Engineer: The target is endoribonuclease L-PSP from Gammaproteobacteria, with this sequence: MSAQARQSLNNVKAIVEAAGLTVGDIVKTTVFVKDLNDFATVNATYEAFFTEHNATFPARSCVEVARLPKDVKIEIEAIAVRR

The starting design is a 91-residue minibinder: RRVRRRRYRAKASPVRAARAALKEYARRSVDGRTVTIYVYFADDDDDEDNPPIEARMIRRRGLFSLDPTVRAVPADDDDVDVVVEVIEEEQ

A model of the two together, with the target as the first chain:
């Protein structure tokens, strides 16, 4: 779980930076997980990620889903705005 | 009203393909323009409804709103065939 969570967050970072923004510009995330029993691991990776970037934590929703395509365990959606 | 669509193949990771497309279209910033980028795996035509990367950018008076849906795919291979689709909407 932590590797997939880190990969998803790094992918979000790469896309946010390509648009000319930073991780600190993220104001909302939605975390979709296959199994909420993984939440503690997901949360640890998530908190480390934003802390490492000197960012405040965005507003977050976390939901358990029945299926994710390609049998992945996690999907992270992010909204970023320039301040 | 005016909508432009581009669809092309690239050999990259999905994230690198999305980054390249975003950089090209972010530099063409015009207020009111919506740019949506989808990246699909080329050998998986059934997943057009569930792309590993969806990114949408709206520019308004120097403000971007970016809404990437990023999936934790095993995209550790830089030479994967992907399809990039870019949709531009102008007001």
């Amino acid at each position: 779980m932590s590797a997939q969570a880190r990969q998803s967050l790094n992918n979000v970072k790469a896309i946010v930076e390509a648009a000319g923004l930073t991780v600190g510009d993220i104001v909302k995330t939605t975390v979709f997980v296959k199994d909420l029993n993984d939440f503690a691991t997901v949360n640890a990776t998530y908190e480390a990620f934003f802390t490492e970037h000197n960012a405040t934590f965005p507003a977050r929703s976390c939901v358990e889903v029945a299926r994710l395509p390609k049998d992945v365990k996690i999907e992270i959606e992010a909204i970023a705005v320039r301040r | 009203r005016r909508v432009r669509r581009r669809r092309y193949r690239a050999k990259a990771s999905p994230v690198r393909a999305a980054r390249a497309a975003l950089k090209e279209y972010a530099r063409r910033s015009v207020d009111g323009r919506t740019v949506t980028i989808y990246v699909y795996f080329a050998d998986d035509d059934d997943d057009e409804d569930n792309p590993p990367i969806e990114a949408r950018m709206i520019r308004r008076r120097g403000l971007f709103s970016l809404d990437p849906t990023v999936r934790a795919v095993p995209a550790d291979d830089d030479d994967v065939d992907v399809v990039v689709e870019v949709i531009e909407e102008e007001q």

Where does it sit?

Analyst: Against a target helix and the edge of a neighboring strand. The binder's first helix rests on that helix, its fourth strand pairs with the strand through backbone hydrogen bonds, and its loops reach target Pro69 and Lys70. All structures and binding effects here are computed, not measured.

Engineer: Taking the binder substitutions in order, what does p.Leu22Val do?

Analyst: Leu22, in the first helix, lies against target Ile15 and Ala18. Predicted binding is greatly improved, and this becomes the working design. Valine keeps both contacts and adds target Ala19, while binder Val73 gains a backbone hydrogen bond to target Gln7. The shorter side chain may let the helices settle closer together.

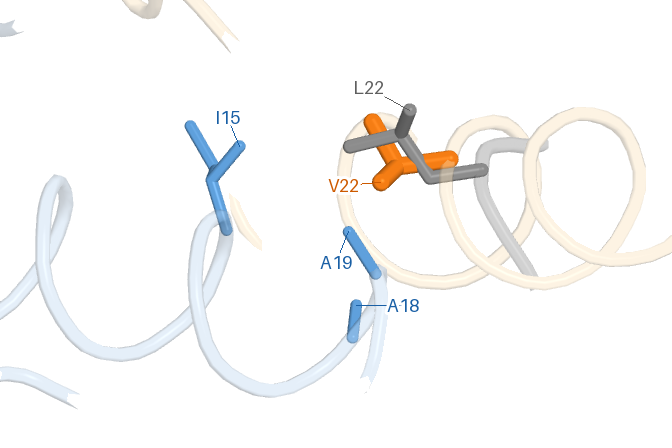
The p.Leu22Val site, with the old side chain in gray, the new one in orange, and target Ile15, Ala18 and Ala19 in blue. Throughout, dashed lines are the polar contacts of just the one model drawn; the text counts only contacts that most of the models share.

Engineer: What about p.Asp44Phe?

Analyst: This loop aspartate forms a salt bridge with target Lys70. The substitution is predicted to destabilize the complex and is dropped. Phenylalanine finds no lasting contact, and the lost charge pair is the likely cost.

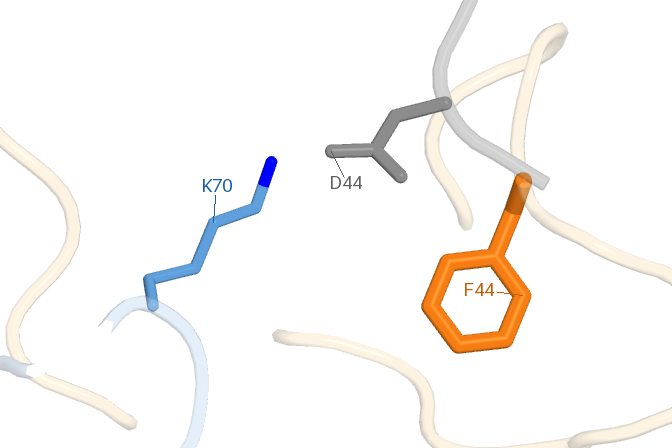
Binder p.Asp44Phe beside target Lys70.

Engineer: And p.Leu66Glu?

Analyst: Leu66, in the fourth strand, touches target Ile15, Val16 and Ala19 and pairs with the backbone of target Ala80. Predicted binding is reduced, so leucine stays. Glutamate only grazes target Ala80 and Val81, and the binder shifts. This hydrophobic patch probably cannot compensate for burying a charge.

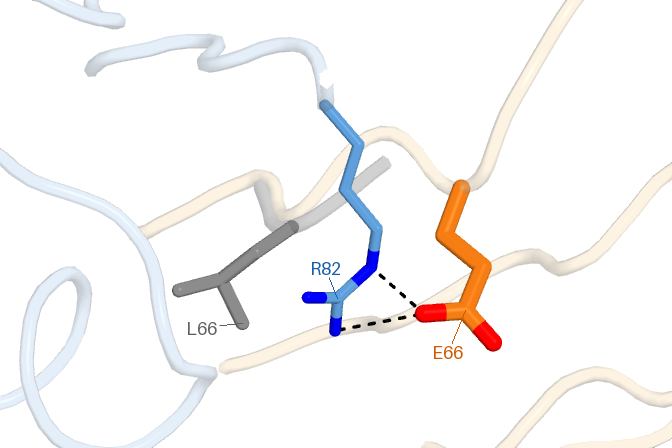
Binder p.Leu66Glu near target Arg82, with the old binder overlaid on the new pose.

Engineer: How do p.Asp46Glu, p.Ser65Val, p.Asp67Ile and p.Val70Ala fare together?

Analyst: Asp46, in the second helix, hardly reaches target Lys70. In the fourth strand, Ser65 skims target Ile79, Ala80 and Val81, Asp67 touches target Ile79, and Val70 meets target Ser8, Asn11 and Val12 while pairing with target Ile76. The combination is predicted to boost binding, and all four enter the working design.

Glu46 forms a salt bridge with target Lys70, Val65 rests on target Val81, and Ile67 covers target Glu77 and Ile79. Ala70 keeps target Asn11 and the backbone pairing. Longer acidic reach and strand-favoring branched side chains may help, but no substitution can be credited alone.

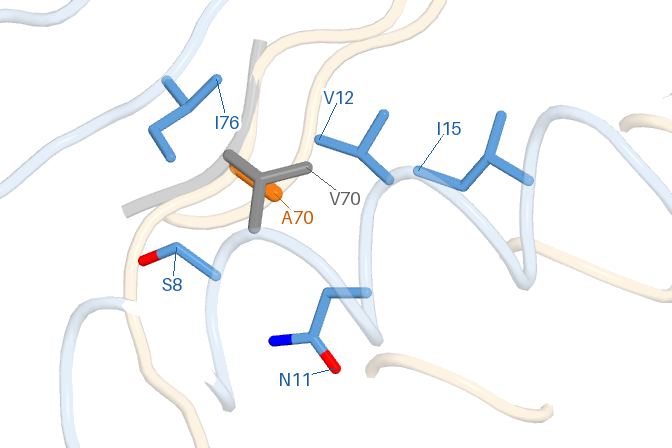
Binder p.Val70Ala among target Ser8, Asn11, Val12, Ile15 and Ile76.

Engineer: What happens with p.Arg19Val?

Analyst: Arg19, in the first helix, leans on target Ala14 and Ala18. Predicted binding is essentially unchanged, and arginine stays. Valine touches the same alanines, suggesting that this contact needs nonpolar surface more than charge.

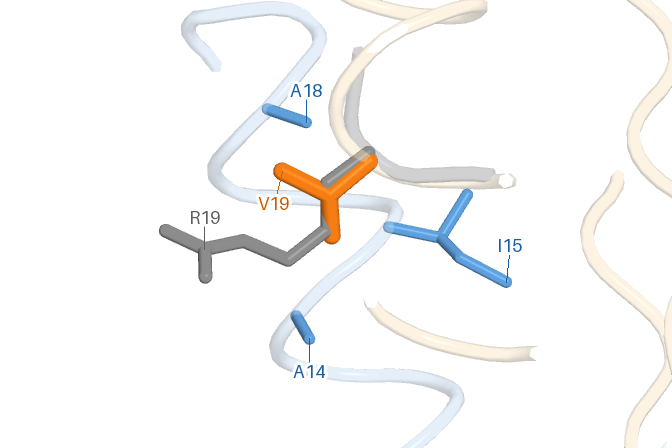
Binder p.Arg19Val opposite target Ala14, Ile15 and Ala18.

Engineer: And p.Arg61Leu?

Analyst: Arg61 sits in a loop and just brushes target Arg83. This leaves predicted binding about the same and is not adopted. Leucine makes no consistent contact, so the position probably contributes little.

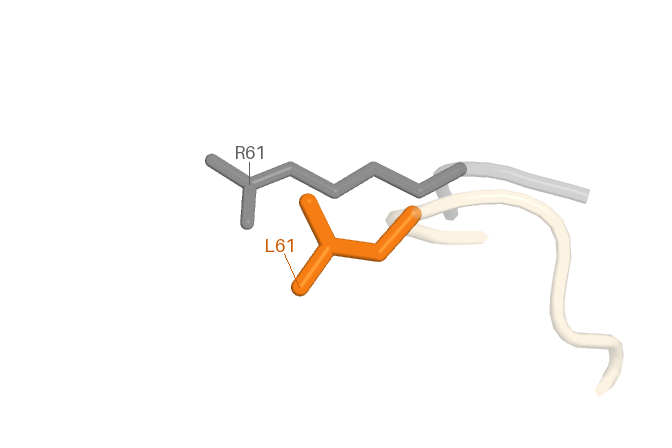
Binder p.Arg61Leu, with no target residue near enough to draw.

Engineer: What of a design with p.Asn50Lys, p.Gly62Asp, p.Phe64Gly and p.Val73Phe?

Analyst: In the loops, Asn50 touches target Pro69, Gly62 grazes target Arg82 and Arg83, and Val73 has its backbone hydrogen bond to target Gln7. Phe64, in the fourth strand, covers target Ala19 and Leu21 and pairs with target Arg82. The set is predicted to destabilize the complex severely and is discarded.

Lys50 gains a salt bridge to target Glu75, but the binder shifts, Asp62 has no stable partner, and Gly64 and Phe73 make only glancing contact. Trading an aromatic anchor for flexible glycine is a plausible cause, though it is not isolated.

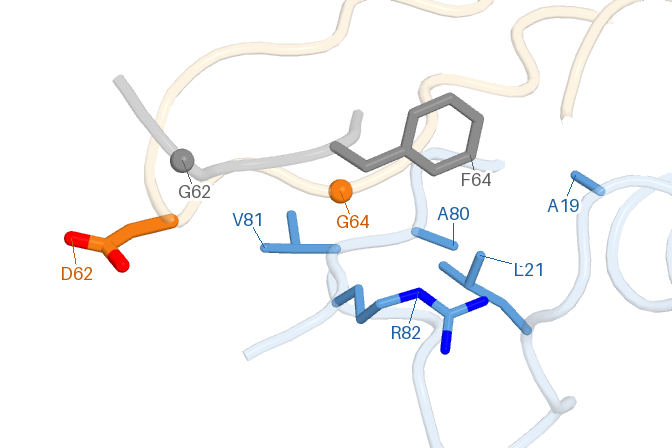
Binder p.Phe64Gly and p.Gly62Asp with target Ala19, Leu21, Ala80, Val81 and Arg82.

Engineer: How about p.Asp44Asn, p.Leu63Phe, p.Leu66Asp and p.Ala70Ile?

Analyst: Asp44 pairs with target Lys70, and Leu63, in the fourth strand, touches target Val81 and Arg83. Leu66 occupies the hydrophobic patch, and Ala70 meets target Asn11. Predicted binding is sharply reduced, so none is kept. The binder moves, and positions 44, 63 and 66 lose steady contact, although Ile70 reaches target Val12 and Ile15. A charge at 66 is again a suspect, among several.

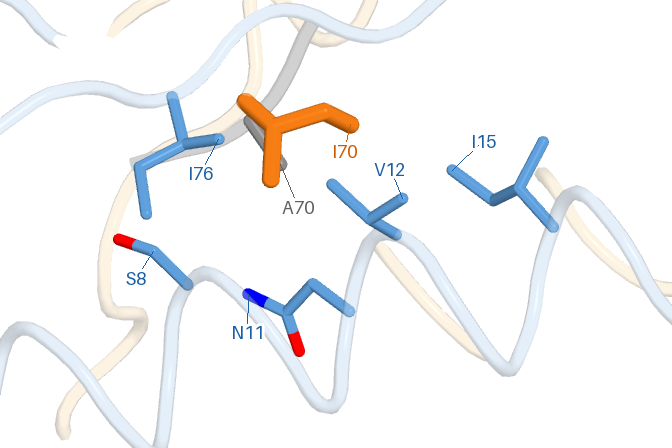
Binder p.Ala70Ile with target Ser8, Asn11, Val12, Ile15 and Ile76.

Engineer: What does p.Ala70Leu do alone?

Analyst: Ala70 ends the fourth strand, touching target Asn11 and pairing with target Ile76. Leucine is predicted to diminish binding, so alanine remains. It adds contact with target Val12, but neighboring binder Arg71 loses its hydrogen bond to target Asn11 and its contacts with target Pro69 and Val72. The extra bulk seems to displace the following loop.

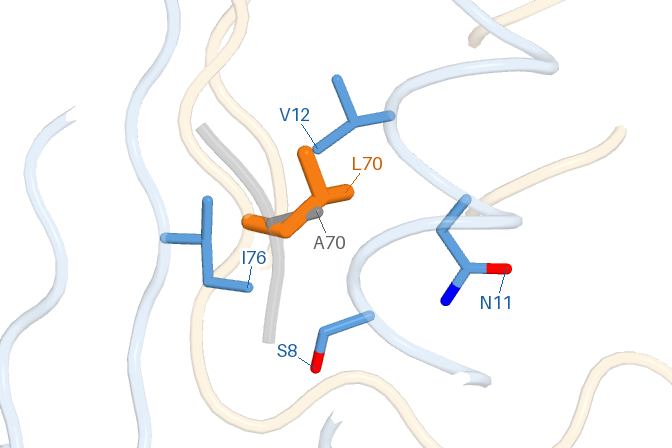
Binder p.Ala70Leu beside target Ser8, Asn11, Val12 and Ile76.

Engineer: And p.Lys23Trp?

Analyst: Lys23, in the first helix, scarcely meets target Ala18 in the working design. Predicted binding is effectively unchanged, and lysine stays. Tryptophan makes the same faint contact, probably because this position lies at the rim.

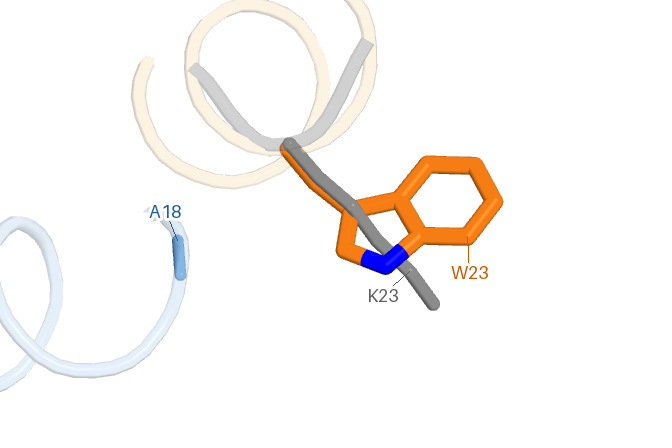
Binder p.Lys23Trp near target Ala18.

Engineer: What comes of p.Val22Ile, p.Pro68Ile, p.Ala70Leu and p.Ala72Thr?

Analyst: Val22 touches target Ile15, Ala18 and Ala19. Pro68, in the fourth strand, contacts target Ile15 and Ala78, pairing with the latter. Ala70 meets target Asn11, and loop residue Ala72 touches target Gln4 and Gln7, with a backbone hydrogen bond to target Ser8. This design is predicted to destabilize the complex and is set aside.

Ile22 keeps its partners and Leu70 adds target Ser8 and Val12, but Ile68 loses side-chain contact with target Ala78, and Thr72 only skims target Val72. Crowding is plausible, especially as Leu70 is unfavorable alone.

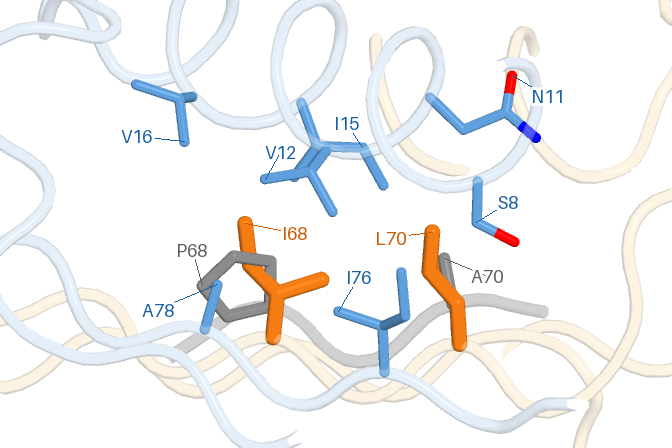
Binder p.Ala70Leu and p.Pro68Ile facing target Ser8, Asn11, Val12, Ile15 and Ala78.

Engineer: And p.Leu63Asp, p.Phe64Glu, p.Pro68Ile and p.Ala70Ile?

Analyst: All lie in the fourth strand. Leu63 touches target Val81 and Arg83, Phe64 target Ala19 and Leu21, Pro68 target Ile15 and Ala78, and Ala70 target Asn11. Predicted binding is reduced, and the working design stands. The acids make little or no contact, while the isoleucines touch the target helix. Backbone pairing with target Ile76, Ala78 and Arg82 disappears, suggesting that the substitutions together loosen the strand.

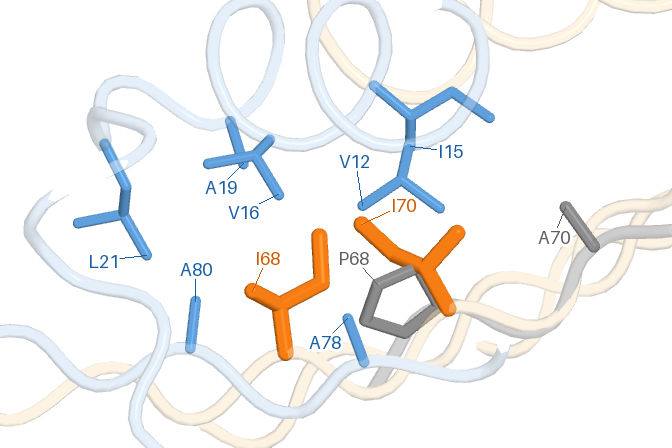
Binder p.Pro68Ile and p.Ala70Ile near target Val12, Ile15, Val16 and Ala78, with the old binder overlaid on the new pose.

Engineer: How does a design with p.Asp44Leu, p.Glu46Asp, p.Leu63Pro and p.Leu66Lys compare?

Analyst: Asp44 and Glu46 both form salt bridges with target Lys70. Leu63 rests on target Val81 and Arg83, and Leu66 on target Ile15, Val16 and Ala19. The set is predicted to diminish binding greatly and is not carried forward. Both salt bridges vanish, Pro63 has no regular contact, and Lys66 merely brushes target Ile79 and Ala80. Losing charged and hydrophobic anchors at once probably explains the size of the effect.

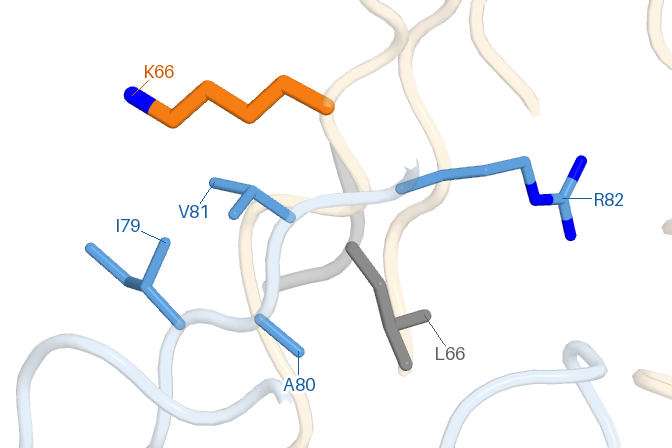
Binder p.Leu66Lys beside target Ile79, Ala80, Val81 and Arg82, with the old binder overlaid on the new pose.

Engineer: What about p.Pro68Asn?

Analyst: Pro68 fits against target Ile15 and Ala78. With asparagine, predicted binding is reduced, so proline stays. Asn68 keeps the backbone pairing and touches target Val12 and Ile15, but no longer packs against target Ala78. A polar amide probably suits these nonpolar surroundings poorly.

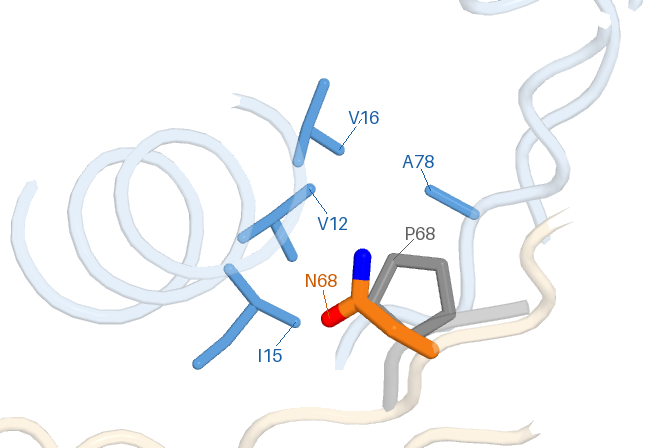
Binder p.Pro68Asn among target Val12, Ile15, Val16 and Ala78.

Engineer: And its neighbor, p.Ile67Tyr?

Analyst: Ile67 spans target Glu77 and Ile79. Tyrosine is predicted to destabilize the complex and is not retained. It touches only target Ile79, and binder Thr69 loses its hydrogen bond to target Glu77. A compact, branched side chain appears to fit across the paired strands better than a ring.

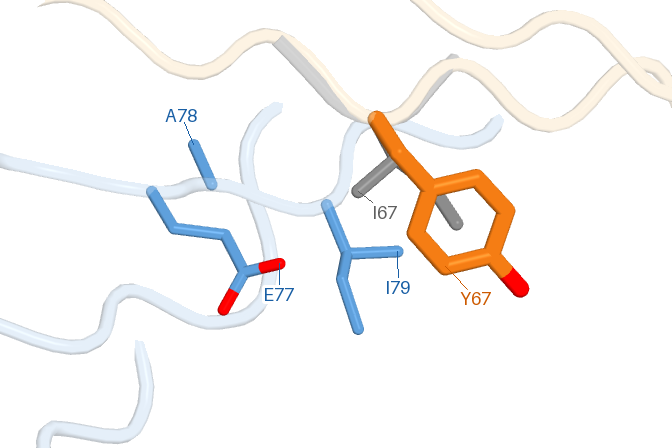
Binder p.Ile67Tyr over target Glu77, Ala78 and Ile79.

Engineer: What happens with p.Ala55Glu, p.Ile67Ala, p.Arg71Glu and p.Val73Ala?

Analyst: Ala55, in the third strand, grazes target Ile15, and Ile67 covers target Glu77 and Ile79. Loop residue Arg71 contacts target Asn11, Pro69 and Val72 and forms a salt bridge with target Glu75, while Val73 hydrogen-bonds to target Gln7. Predicted binding is drastically reduced, and the design is dropped. The binder cannot be placed reliably, so its new contacts are unknown. Repulsion between binder Glu71 and target Glu75 is one possible contributor.

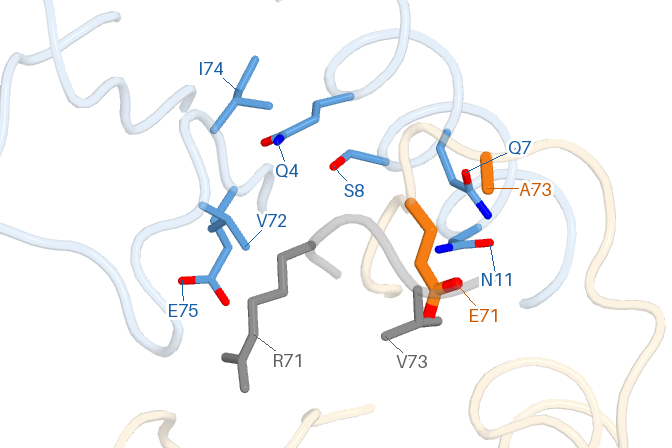
Binder p.Arg71Glu and p.Val73Ala, overlaid on the earlier design's pose, near target Gln7, Asn11, Val72 and Glu75.

Engineer: How about p.Asp44Trp?

Analyst: Asp44 shares target Lys70 with binder Glu46. The substitution is predicted to diminish binding, so aspartate stays. Tryptophan does lie against the lysine, but that packing apparently cannot replace the salt bridge.

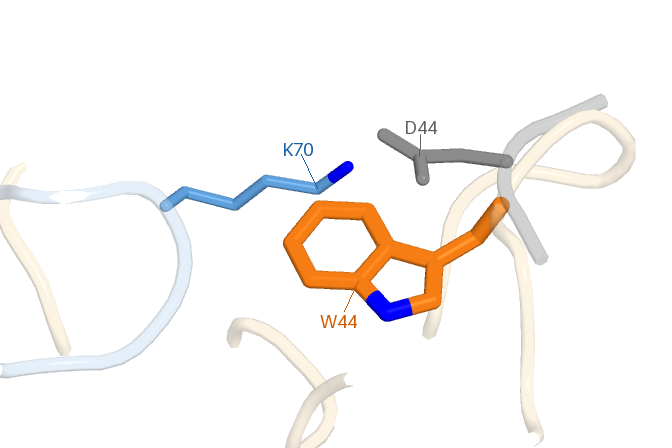
Binder p.Asp44Trp beside target Lys70.

Engineer: And p.Glu54Arg?

Analyst: Glu54, in the third strand, has only marginal contact with target Ile15. Arginine is predicted to stabilize the complex and joins the working design. It forms a salt bridge with target Glu75. Binder Glu46 also gains a hydrogen bond to the backbone of target Lys70, binder Ile53 meets target Asn11, and binder Asp76 meets target Gln7. The long, positive side chain likely helps by reaching an acid that glutamate would repel.

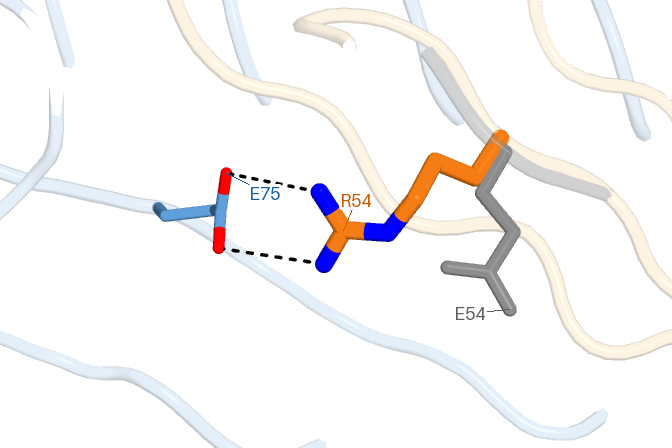
Binder p.Glu54Arg with target Glu75.

Engineer: Which design ranks best overall?

Analyst: The one combining p.Leu22Val, p.Asp46Glu, p.Glu54Arg, p.Ser65Val, p.Asp67Ile and p.Val70Ala. Its predicted binding is greatly improved over the start, and its interface is modelled with confidence. Its sequence is: RRVRRRRYRAKASPVRAARAAVKEYARRSVDGRTVTIYVYFADDDEDEDNPPIRARMIRRRGLFVLIPTARAVPADDDDVDVVVEVIEEEQ

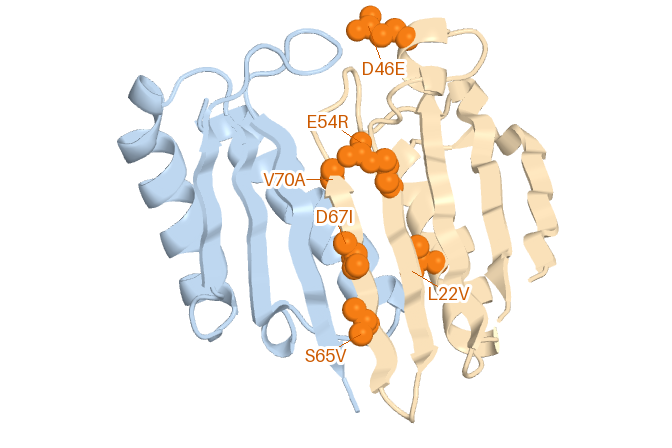
The whole final complex, with the target in pale blue, the binder in pale orange, and side chains that differ from the start as orange spheres.

Engineer: So what does this target want from a binder?

Analyst: The predictions favor a strand that pairs with the target's backbone from Ile76 to Arg82 and carries mostly nonpolar side chains. Binder Phe64, Leu66 and Pro68 face the hydrophobic surface around target Ile15 and Ala19, while branched Val65 and Ile67 lie over the target strand. Single substitutions support Leu66, Ile67 and Pro68, whereas the evidence for Leu63, Phe64 and Val65 comes only from combinations. Modest size is favored at binder positions 22 and 70, where valine and alanine, respectively, outrank leucine.

Around that core, they favor complementary charges: acids at binder 44 and probably 46 for target Lys70, and arginines at binder 54 and probably 71 for target Glu75. The substitutions at binder 19, 23 and 61 make little difference. What the predictions disfavor in the binder is a charge at 66, an amide at 68, a bulky side chain at 70, aromatic rings at 44 or 67, and combinations that break the backbone pairing.